The site on this DUF4404 family protein from Methylococcales posed a problem of mixed chemistry: a helical face of leucine, valine and methionine, bordered by polar groups and charges of both signs. A minibinder had to cover the nonpolar middle while accommodating that rim.

Target sequence: MIQDTIVKINALIERADRLTSEQRRQLLDLIAQLQRDIQLIETVDHEQAQSVAVLAKLASHEYLRAEQNPELIAMAEKGLALAIEDYEESHPKLYQTLQSLCIALRGLGV

Starting binder: SKEEEEEKEELEELLEDFEILAKNGDKRIVFIYLEAFEKELKRSDLSDEEKEKLSKKADKILKKANEAAEELEEEEE

Here is the predicted structure of the unmutated complex.
Amino acid sequence: MIQDTIVKINALIERADRLTSEQRRQLLDLIAQLQRDIQLIETVDHEQAQSVAVLAKLASHEYLRAEQNPELIAMAEKGLALAIEDYEESHPKLYQTLQSLCIALRGLGV
Amino acid sequence: SKEEEEEKEELEELLEDFEILAKNGDKRIVFIYLEAFEKELKRSDLSDEEKEKLSKKADKILKKANEAAEELEEEEE
């Protein structure tokens, strides 16, 4: 279920030791916003909402793991980009939230 | 083999996600995710036997999704 996927993303964020308290709060707020955005499309595009959630989980997992794999990160971002390419006009809030999440996650790589 | 068990669990979670994406049917996303899975599998410390088993599971997931789509189209005869 999509809710189970969101719970798993939150768990990844809560468990990540490399995060400051501020980074953790920022990411948790973004995931809460993502959940709301996905709920808006879930009733009409459940399969698409499911794919977005799973790809967001992949991206979060790869960015938050202790030993990052740059190739998997690039693939996760490419998968998210493909999943939302048709949504920029129809679901601009979801598009923005995912971009903000990726930006916040990239900031952890330094 | 503690590291091996952790790697196996991570790869099995990727397979669960792959099954979801394969069922949802966007081929470009499925291909990217399959490639990501295979790269992670190749880099893992799992035995060749474990790697082969996991790769076969991924192949079965893709084949099952494709066969279901073909059967639906053929039933319209």
């Amino acid at each position: 279920m999509i809710q189970d996927t969101i719970v798993k993303i939150n768990a990844l964020i809560e468990r990540a030791d490399r995060l400051t308290s501020e980074q953790r709060r920022q990411l948790l707020d973004l995931i809460a916003q993502l959940q709301r955005d996905i709920q808006l499309i879930e009733t009409v595009d459940h399969e698409q909402a499911q794919s977005v959630a799973v790809l967001a989980k992949l991206a979060s997992h790869e960015y938050l793991r202790a030993e990052q794999n740059p190739e998997l990160i690039a693939m996760a971002e490419k998968g998210l980009a493909l999943a939302i390419e048709d949504y920029e006009e129809s679901h601009p809030k979801l598009y923005q939230t995912l971009q903000s999440l990726c930006i916040a996650l990239r900031g952890l790589g330094v | 083999s503690k590291e091996e068990e952790e790697e196996k669990e991570e790869l099995e979670e990727l397979l669960e996600d792959f099954e979801i994406l394969a069922k949802n049917g966007d081929k470009r996303i499925v291909f990217i995710y399959l490639e990501a899975f295979e790269k992670e599998l190749k880099r893992s410390d799992l035995s060749d036997e474990e790697k082969e088993k996991l790769s076969k599971k991924a192949d079965k997931i893709l084949k099952k999704a494709n066969e279901a789509a073909e059967e639906l189209e053929e039933e319209e005869e």

The binder's first helix lay against target Val54 and Lys57, and its second ran along target Leu72, Met75 and Leu82. All structures and binding effects here were computed, and would need checking by experiment. Substituted residues always belong to the binder, and their contact partners to the target.

The first round tried p.Glu10Asp/p.Ala36Gly. Glu10 had formed a salt bridge with target Arg65, and Ala36 had rested on Met75. The modeled complex suggested essentially unchanged binding, so the starting design stayed. Both shorter residues only grazed the target, but new contacts with its Leu55 and Leu58 may have compensated.

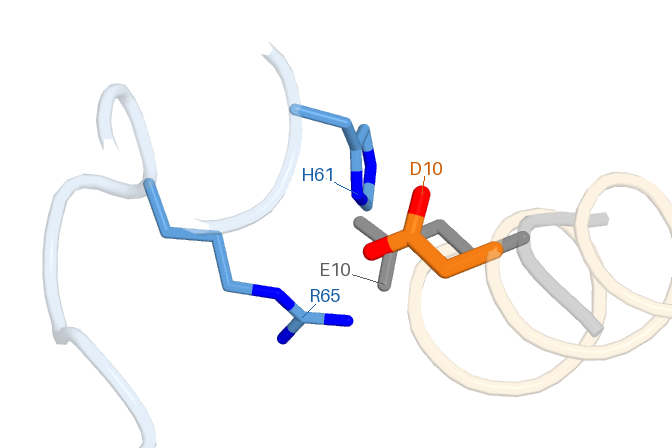
The p.Glu10Asp site, with the old side chain gray, the new one orange, and target His61 and Arg65 blue. Each close-up shows one of several predicted models, with close polar atoms joined by dashes; only those that persist from model to model count as bonds in the text.

Next came p.Asp17Gly/p.Ile32Asp/p.Lys39Ala. Asp17 and Lys39 had paired with target Lys57 and Glu71, while Ile32 had covered Met75, Lys78 and Leu82. The predicted consequence was weakened binding. The pose shifted and all three positions largely let go. Losing salt bridges and putting a carboxylate against nonpolar surface could each have contributed.

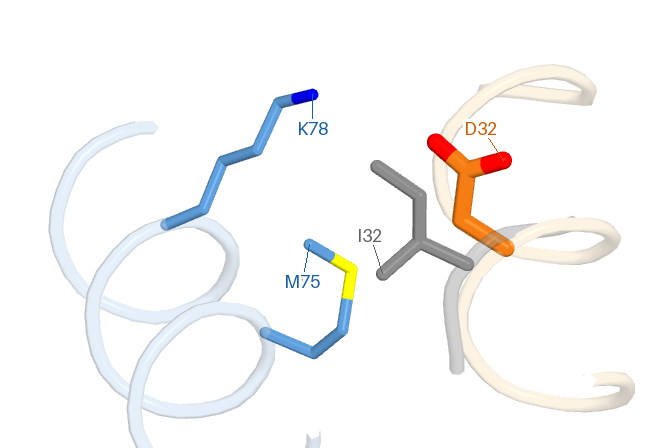
The p.Ile32Asp site by target Met75 and Lys78, with the old binder laid onto the new pose.

Round three made p.Ala36Gly alone, removing the methyl group that touched target Met75. With this change, binding was likely to be comparable. Gly36 only brushed Leu72 and Met75, suggesting that the methyl had contributed little.

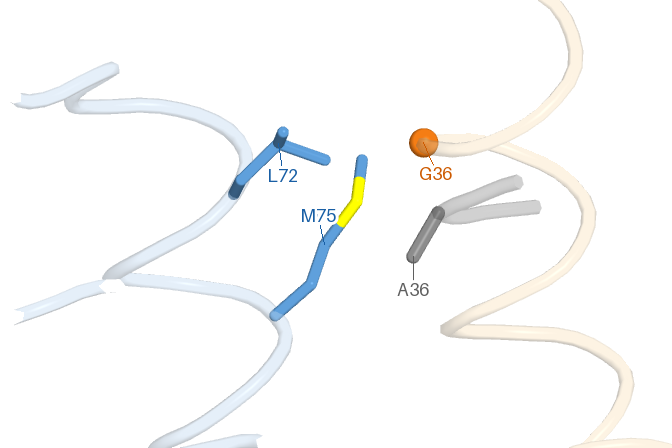
The p.Ala36Gly site with target Leu72 and Met75.

In p.Ile20Gly/p.Arg28Met/p.Ala36Ser, the isoleucine had lain on target Gln50 and Val54, the arginine on Leu82 and Glu85, and the alanine on Met75. Predicted affinity fell sharply. No reliable pose emerged, so lost packing and a lost salt bridge were only plausible causes.

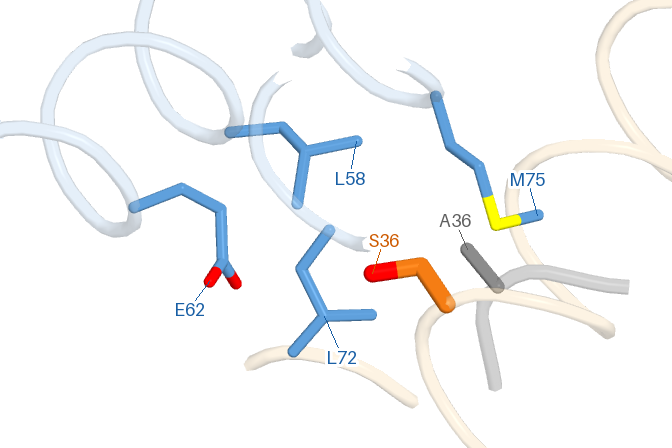
The p.Ala36Ser site with target Leu58, Glu62, Leu72 and Met75.

Round five introduced p.Glu13Tyr/p.Leu21Lys/p.Arg43Val. Glu13 had paired with target Lys57, Leu21 had touched Ser51 and Val54, and Arg43 had engaged Asn69 and Glu71. Carrying these, the binder was greatly impaired in predicted binding and could not be placed with confidence. Burying a lysine where leucine had sat would be costly, though its effect was not isolated.

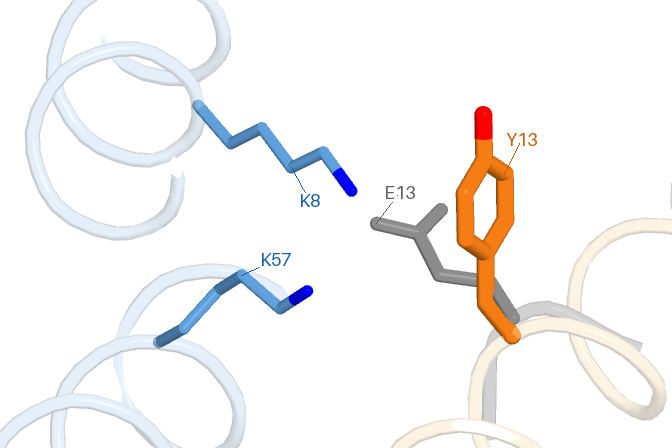
The p.Glu13Tyr site by target Lys8 and Lys57, with the variant laid onto the earlier pose.

Round six made p.Arg43Gln, replacing the arginine that hydrogen-bonded to target Asn69 and formed a salt bridge with Glu71. Afterward the computed affinity was higher, and this became the best design so far. Gln43 kept the hydrogen bond without the salt bridge; binder Ile32 gained target Gly79, and binder Glu10 lost its bridge to Arg65. These contacts did not readily explain the gain, although removing a positive charge near target Arg65 may have helped.

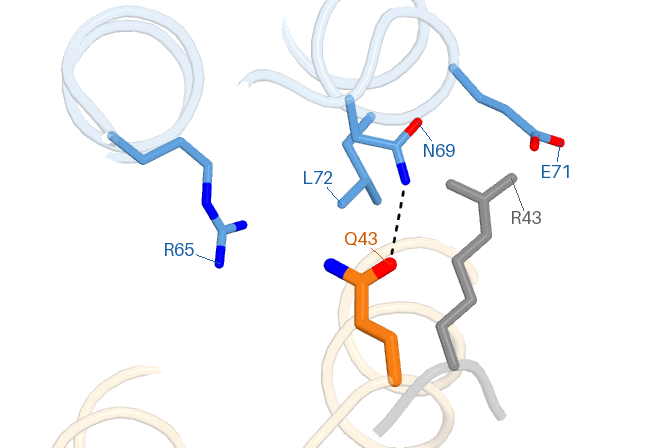
The p.Arg43Gln site with target Arg65, Asn69, Glu71 and Leu72.

On that background, p.Glu75Ala changed a residue in the binder's third helix that had no lasting target contact. The model suggested much the same binding, and the substitution was not kept. The alanine also stayed clear of the target, presumably the reason it mattered little.

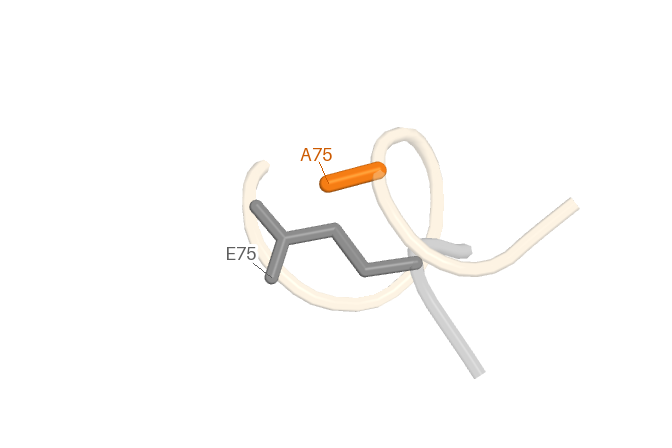
The p.Glu75Ala site, with no target residue near enough to draw.

Round eight combined p.Gly25Val/p.Lys39Ile/p.Glu40Arg. Gly25 had no regular partner, Lys39 had paired with target Glu71 while lying over Leu72 and Met75, and Glu40 had bridged to Arg65 close to the like-charged Glu62. The predicted consequence was strengthened binding, and all three were carried forward. Ile39 retained the nonpolar contacts, while Arg40 paired with Glu62 and lay against Leu72 and Arg65, despite the latter's positive charge. Binder Glu10 regained its bridge to Arg65, and Val25 stayed off the interface. Better charge pairing and a more hydrophobic cover for Met75 were plausible reasons, but could not be separated.

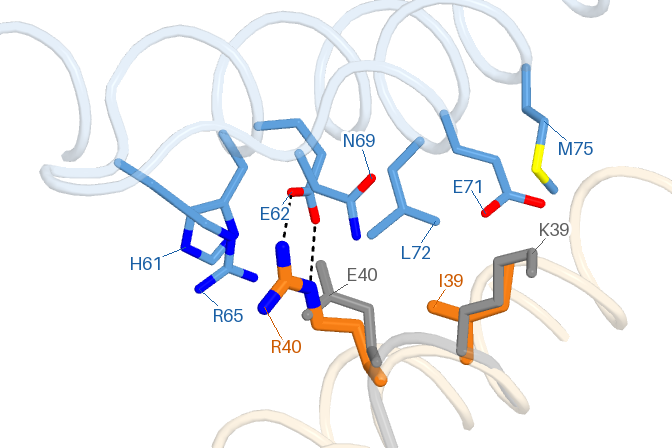
The p.Lys39Ile/p.Glu40Arg sites with target His61, Glu62, Arg65, Asn69, Glu71, Leu72 and Met75.

Then p.Ile20Lys/p.Ile29Asp/p.Ile39Leu replaced isoleucines that had covered, respectively, target Gln50 and Val54, Leu82 and Ala83, and Leu72 and Met75. With these made, binding was likely to be far poorer than for the best design so far. There was no trustworthy pose to inspect, but charges at two nonpolar contacts were the natural suspects.

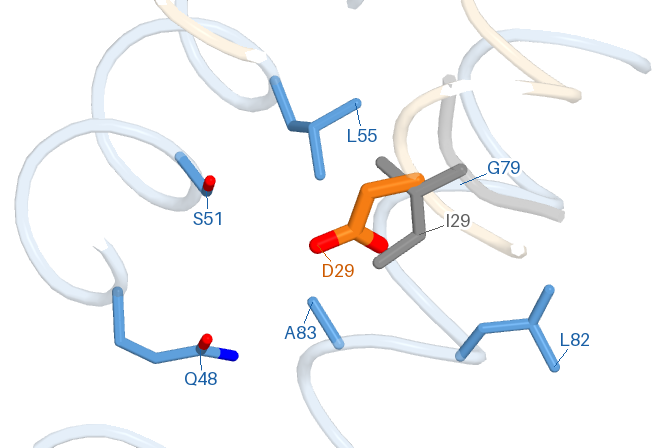
The p.Ile29Asp site with target Gln48, Ser51, Leu55, Gly79, Leu82 and Ala83.

Round ten tried p.Leu21Tyr/p.Ile32Val. Leu21 had sat on target Val54 and Leu55, and Ile32 on Met75 and Lys78. The pair greatly weakened predicted affinity. Tyr21 exchanged Val54 for Ser51, while Val32 kept its partners and added Gly79. Binder Asn24 lost its hydrogen bond to target Gln48, perhaps displaced by the bulky ring, but the contacts hardly accounted for so large a drop.

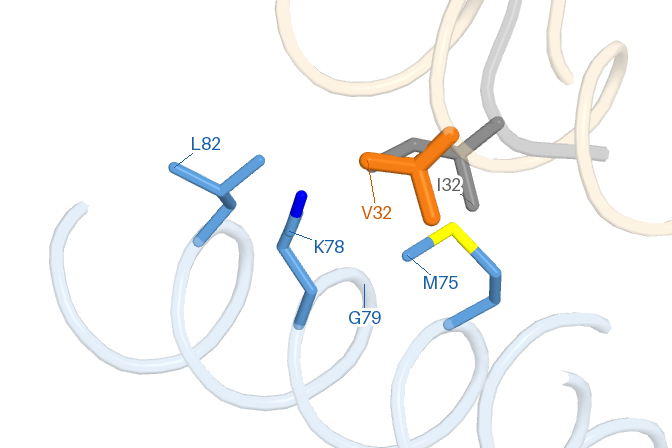
The p.Ile32Val site with target Met75, Lys78, Gly79 and Leu82.

In p.Arg28Lys/p.Ser55Ala, the arginine had leaned on target Leu82 and paired with Glu85, whereas the serine lay off the interface. Carrying both, the binder was predicted to bind less well. Neither new residue held a target contact. Lysine preserved the charge, so arginine's reach and broad guanidinium group may have been what mattered.

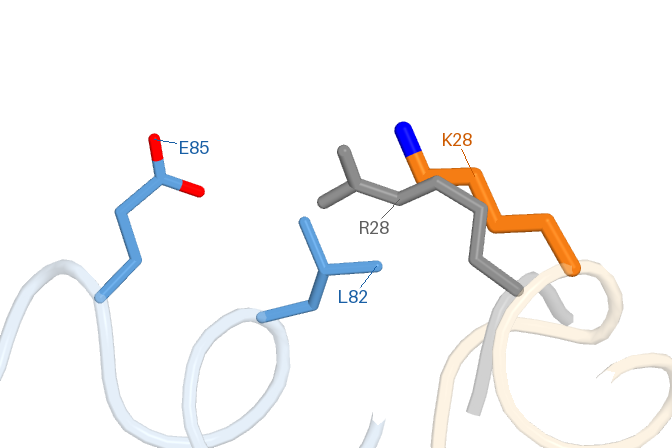
The p.Arg28Lys site with target Leu82 and Glu85.

Round twelve made p.Asp26Asn in a binder loop, where the aspartate had sat near target Glu85. Afterward the computed affinity was about the same, and Asp26 stayed. Asn26 merely skimmed Leu82 and Glu85. The repulsion was gone, but so was binder Arg28's salt bridge to Glu85, and the two effects may have canceled.

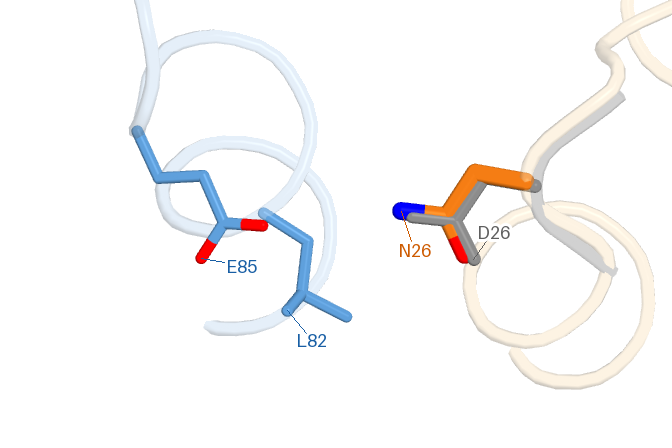
The p.Asp26Asn site with target Leu82 and Glu85.

Next was p.Ala36Ile/p.Glu76Ala. Ala36 had only grazed target Leu58, Leu72 and Met75, and binder Glu76 had no stable partner. The modeled complex suggested tighter binding, and both substitutions were kept. Ile36 now settled against all three residues and target Ala76, while binder position 76 remained out of contact. The isoleucine probably filled a hydrophobic space that neither alanine nor glycine could, although it was never tested alone.

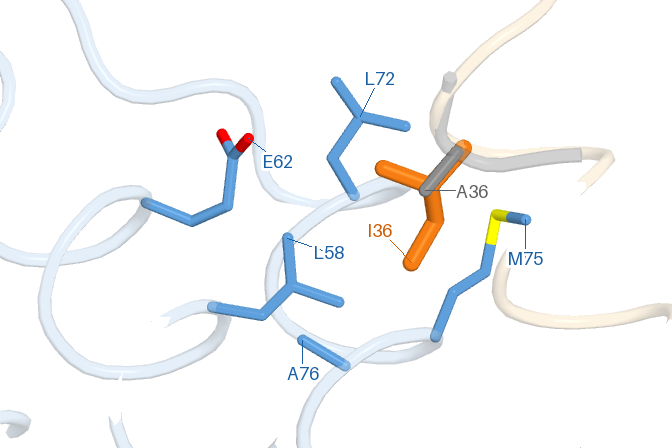
The p.Ala36Ile site with target Leu58, Glu62, Leu72, Met75 and Ala76.

Round fourteen brought p.Ile29Val/p.Lys42Glu. Ile29 had touched target Leu55, Leu82 and Ala83, and Lys42 had made no persistent contact. The predicted consequence was weaker binding than for the best design so far. Val29 kept those partners and added Gly79, while Glu42 found none. Binder Asn24 lost its hydrogen bonds to target Gln48 and Ser51, so the binder may have been seated a little differently.

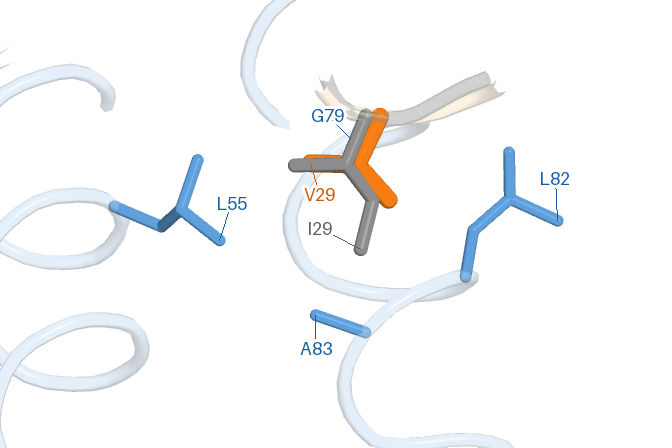
The p.Ile29Val site with target Leu55, Gly79, Leu82 and Ala83.

The same isoleucine changed in p.Ile29Val/p.Phe37His/p.Ser55Ala, alongside two residues outside the interface. With these made, binding was expected to be far poorer. Val29 lost target Leu55, and binder His37 and Ala55 made no lasting contact. Histidine may have disturbed the binder's own core, but that was conjecture.

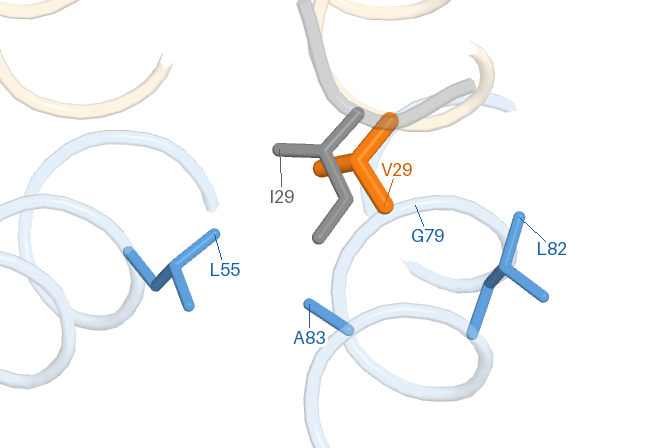
This variant's p.Ile29Val site with target Leu55, Gly79, Leu82 and Ala83.

Round sixteen tried p.Glu10Ala/p.Arg28Tyr/p.Gln43His. Glu10 had engaged target His61 and Arg65, Arg28 had held Leu82 and Glu85, and Gln43 had just reached Asn69. Predicted affinity dropped steeply, leaving no dependable pose. Removing salt bridges at both ends of the interface was a possible cause.

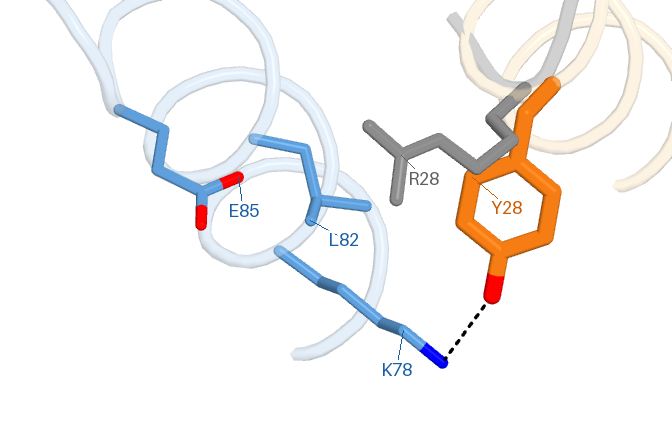
The p.Arg28Tyr site with target Lys78, Leu82 and Glu85.

In p.Ile20Lys/p.Tyr33Met/p.Ile39Leu, Ile20 had covered target Gln50 and Val54, Tyr33 had met Val54 and Leu58, and Ile39 had lain on Leu72 and Met75. Carrying these, the binder was severely impaired in modeled binding. Lys20 turned to target Met1, Met33 kept only Leu58, and Leu39 traded Met75 for Glu71. Poorer coverage of Val54 and Met75 probably contributed.

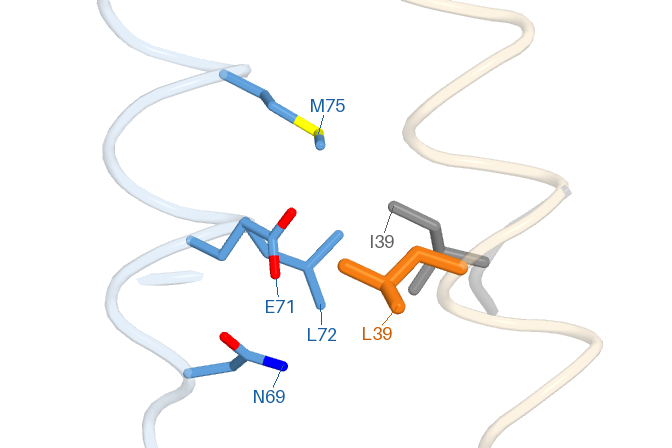
The p.Ile39Leu site with target Asn69, Glu71, Leu72 and Met75.

The best design overall came from round thirteen and carried p.Gly25Val/p.Ala36Ile/p.Lys39Ile/p.Glu40Arg/p.Arg43Gln/p.Glu76Ala. It was predicted to bind far better than the start, with a confidently modeled interface.

Final binder: SKEEEEEKEELEELLEDFEILAKNVDKRIVFIYLEIFEIRLKQSDLSDEEKEKLSKKADKILKKANEAAEELEEEAE

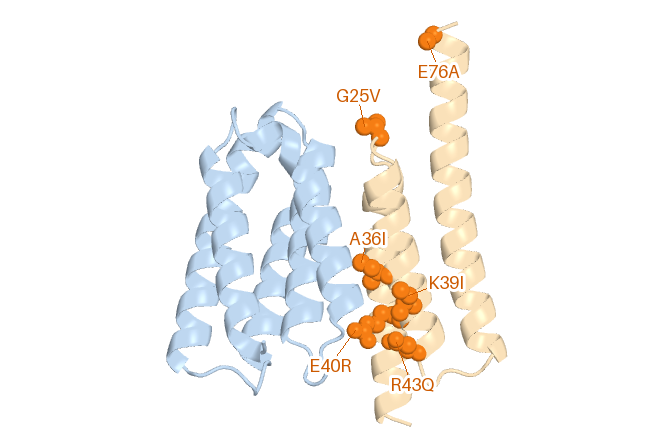
The final complex, with the target pale blue, the binder pale orange, and side chains that differ from the start as orange spheres.

The predictions favored a continuous hydrophobic face on the binder: Ile20, Leu21 and Tyr33 around target Val54, Ile29 against Leu55 and Leu82, and Ile32, Ile36 and Ile39 around Met75. At the rim, the favored binder offered acidic Glu10 to target Arg65, Glu13 and Asp17 to Lys57, and the amide of Asn24 to Gln48 and Ser51. Its Arg28 and Arg40 reached target Glu85 and Glu62, and neutral glutamine was preferred to arginine at position 43, the only gain traced to a single substitution. The predictions disfavored variants with charges at binder positions 20, 21, 29 or 32, an aromatic ring at 21, valine at 29 or 32, or a replacement for Arg28, though each of those warnings came from substitutions made in combination.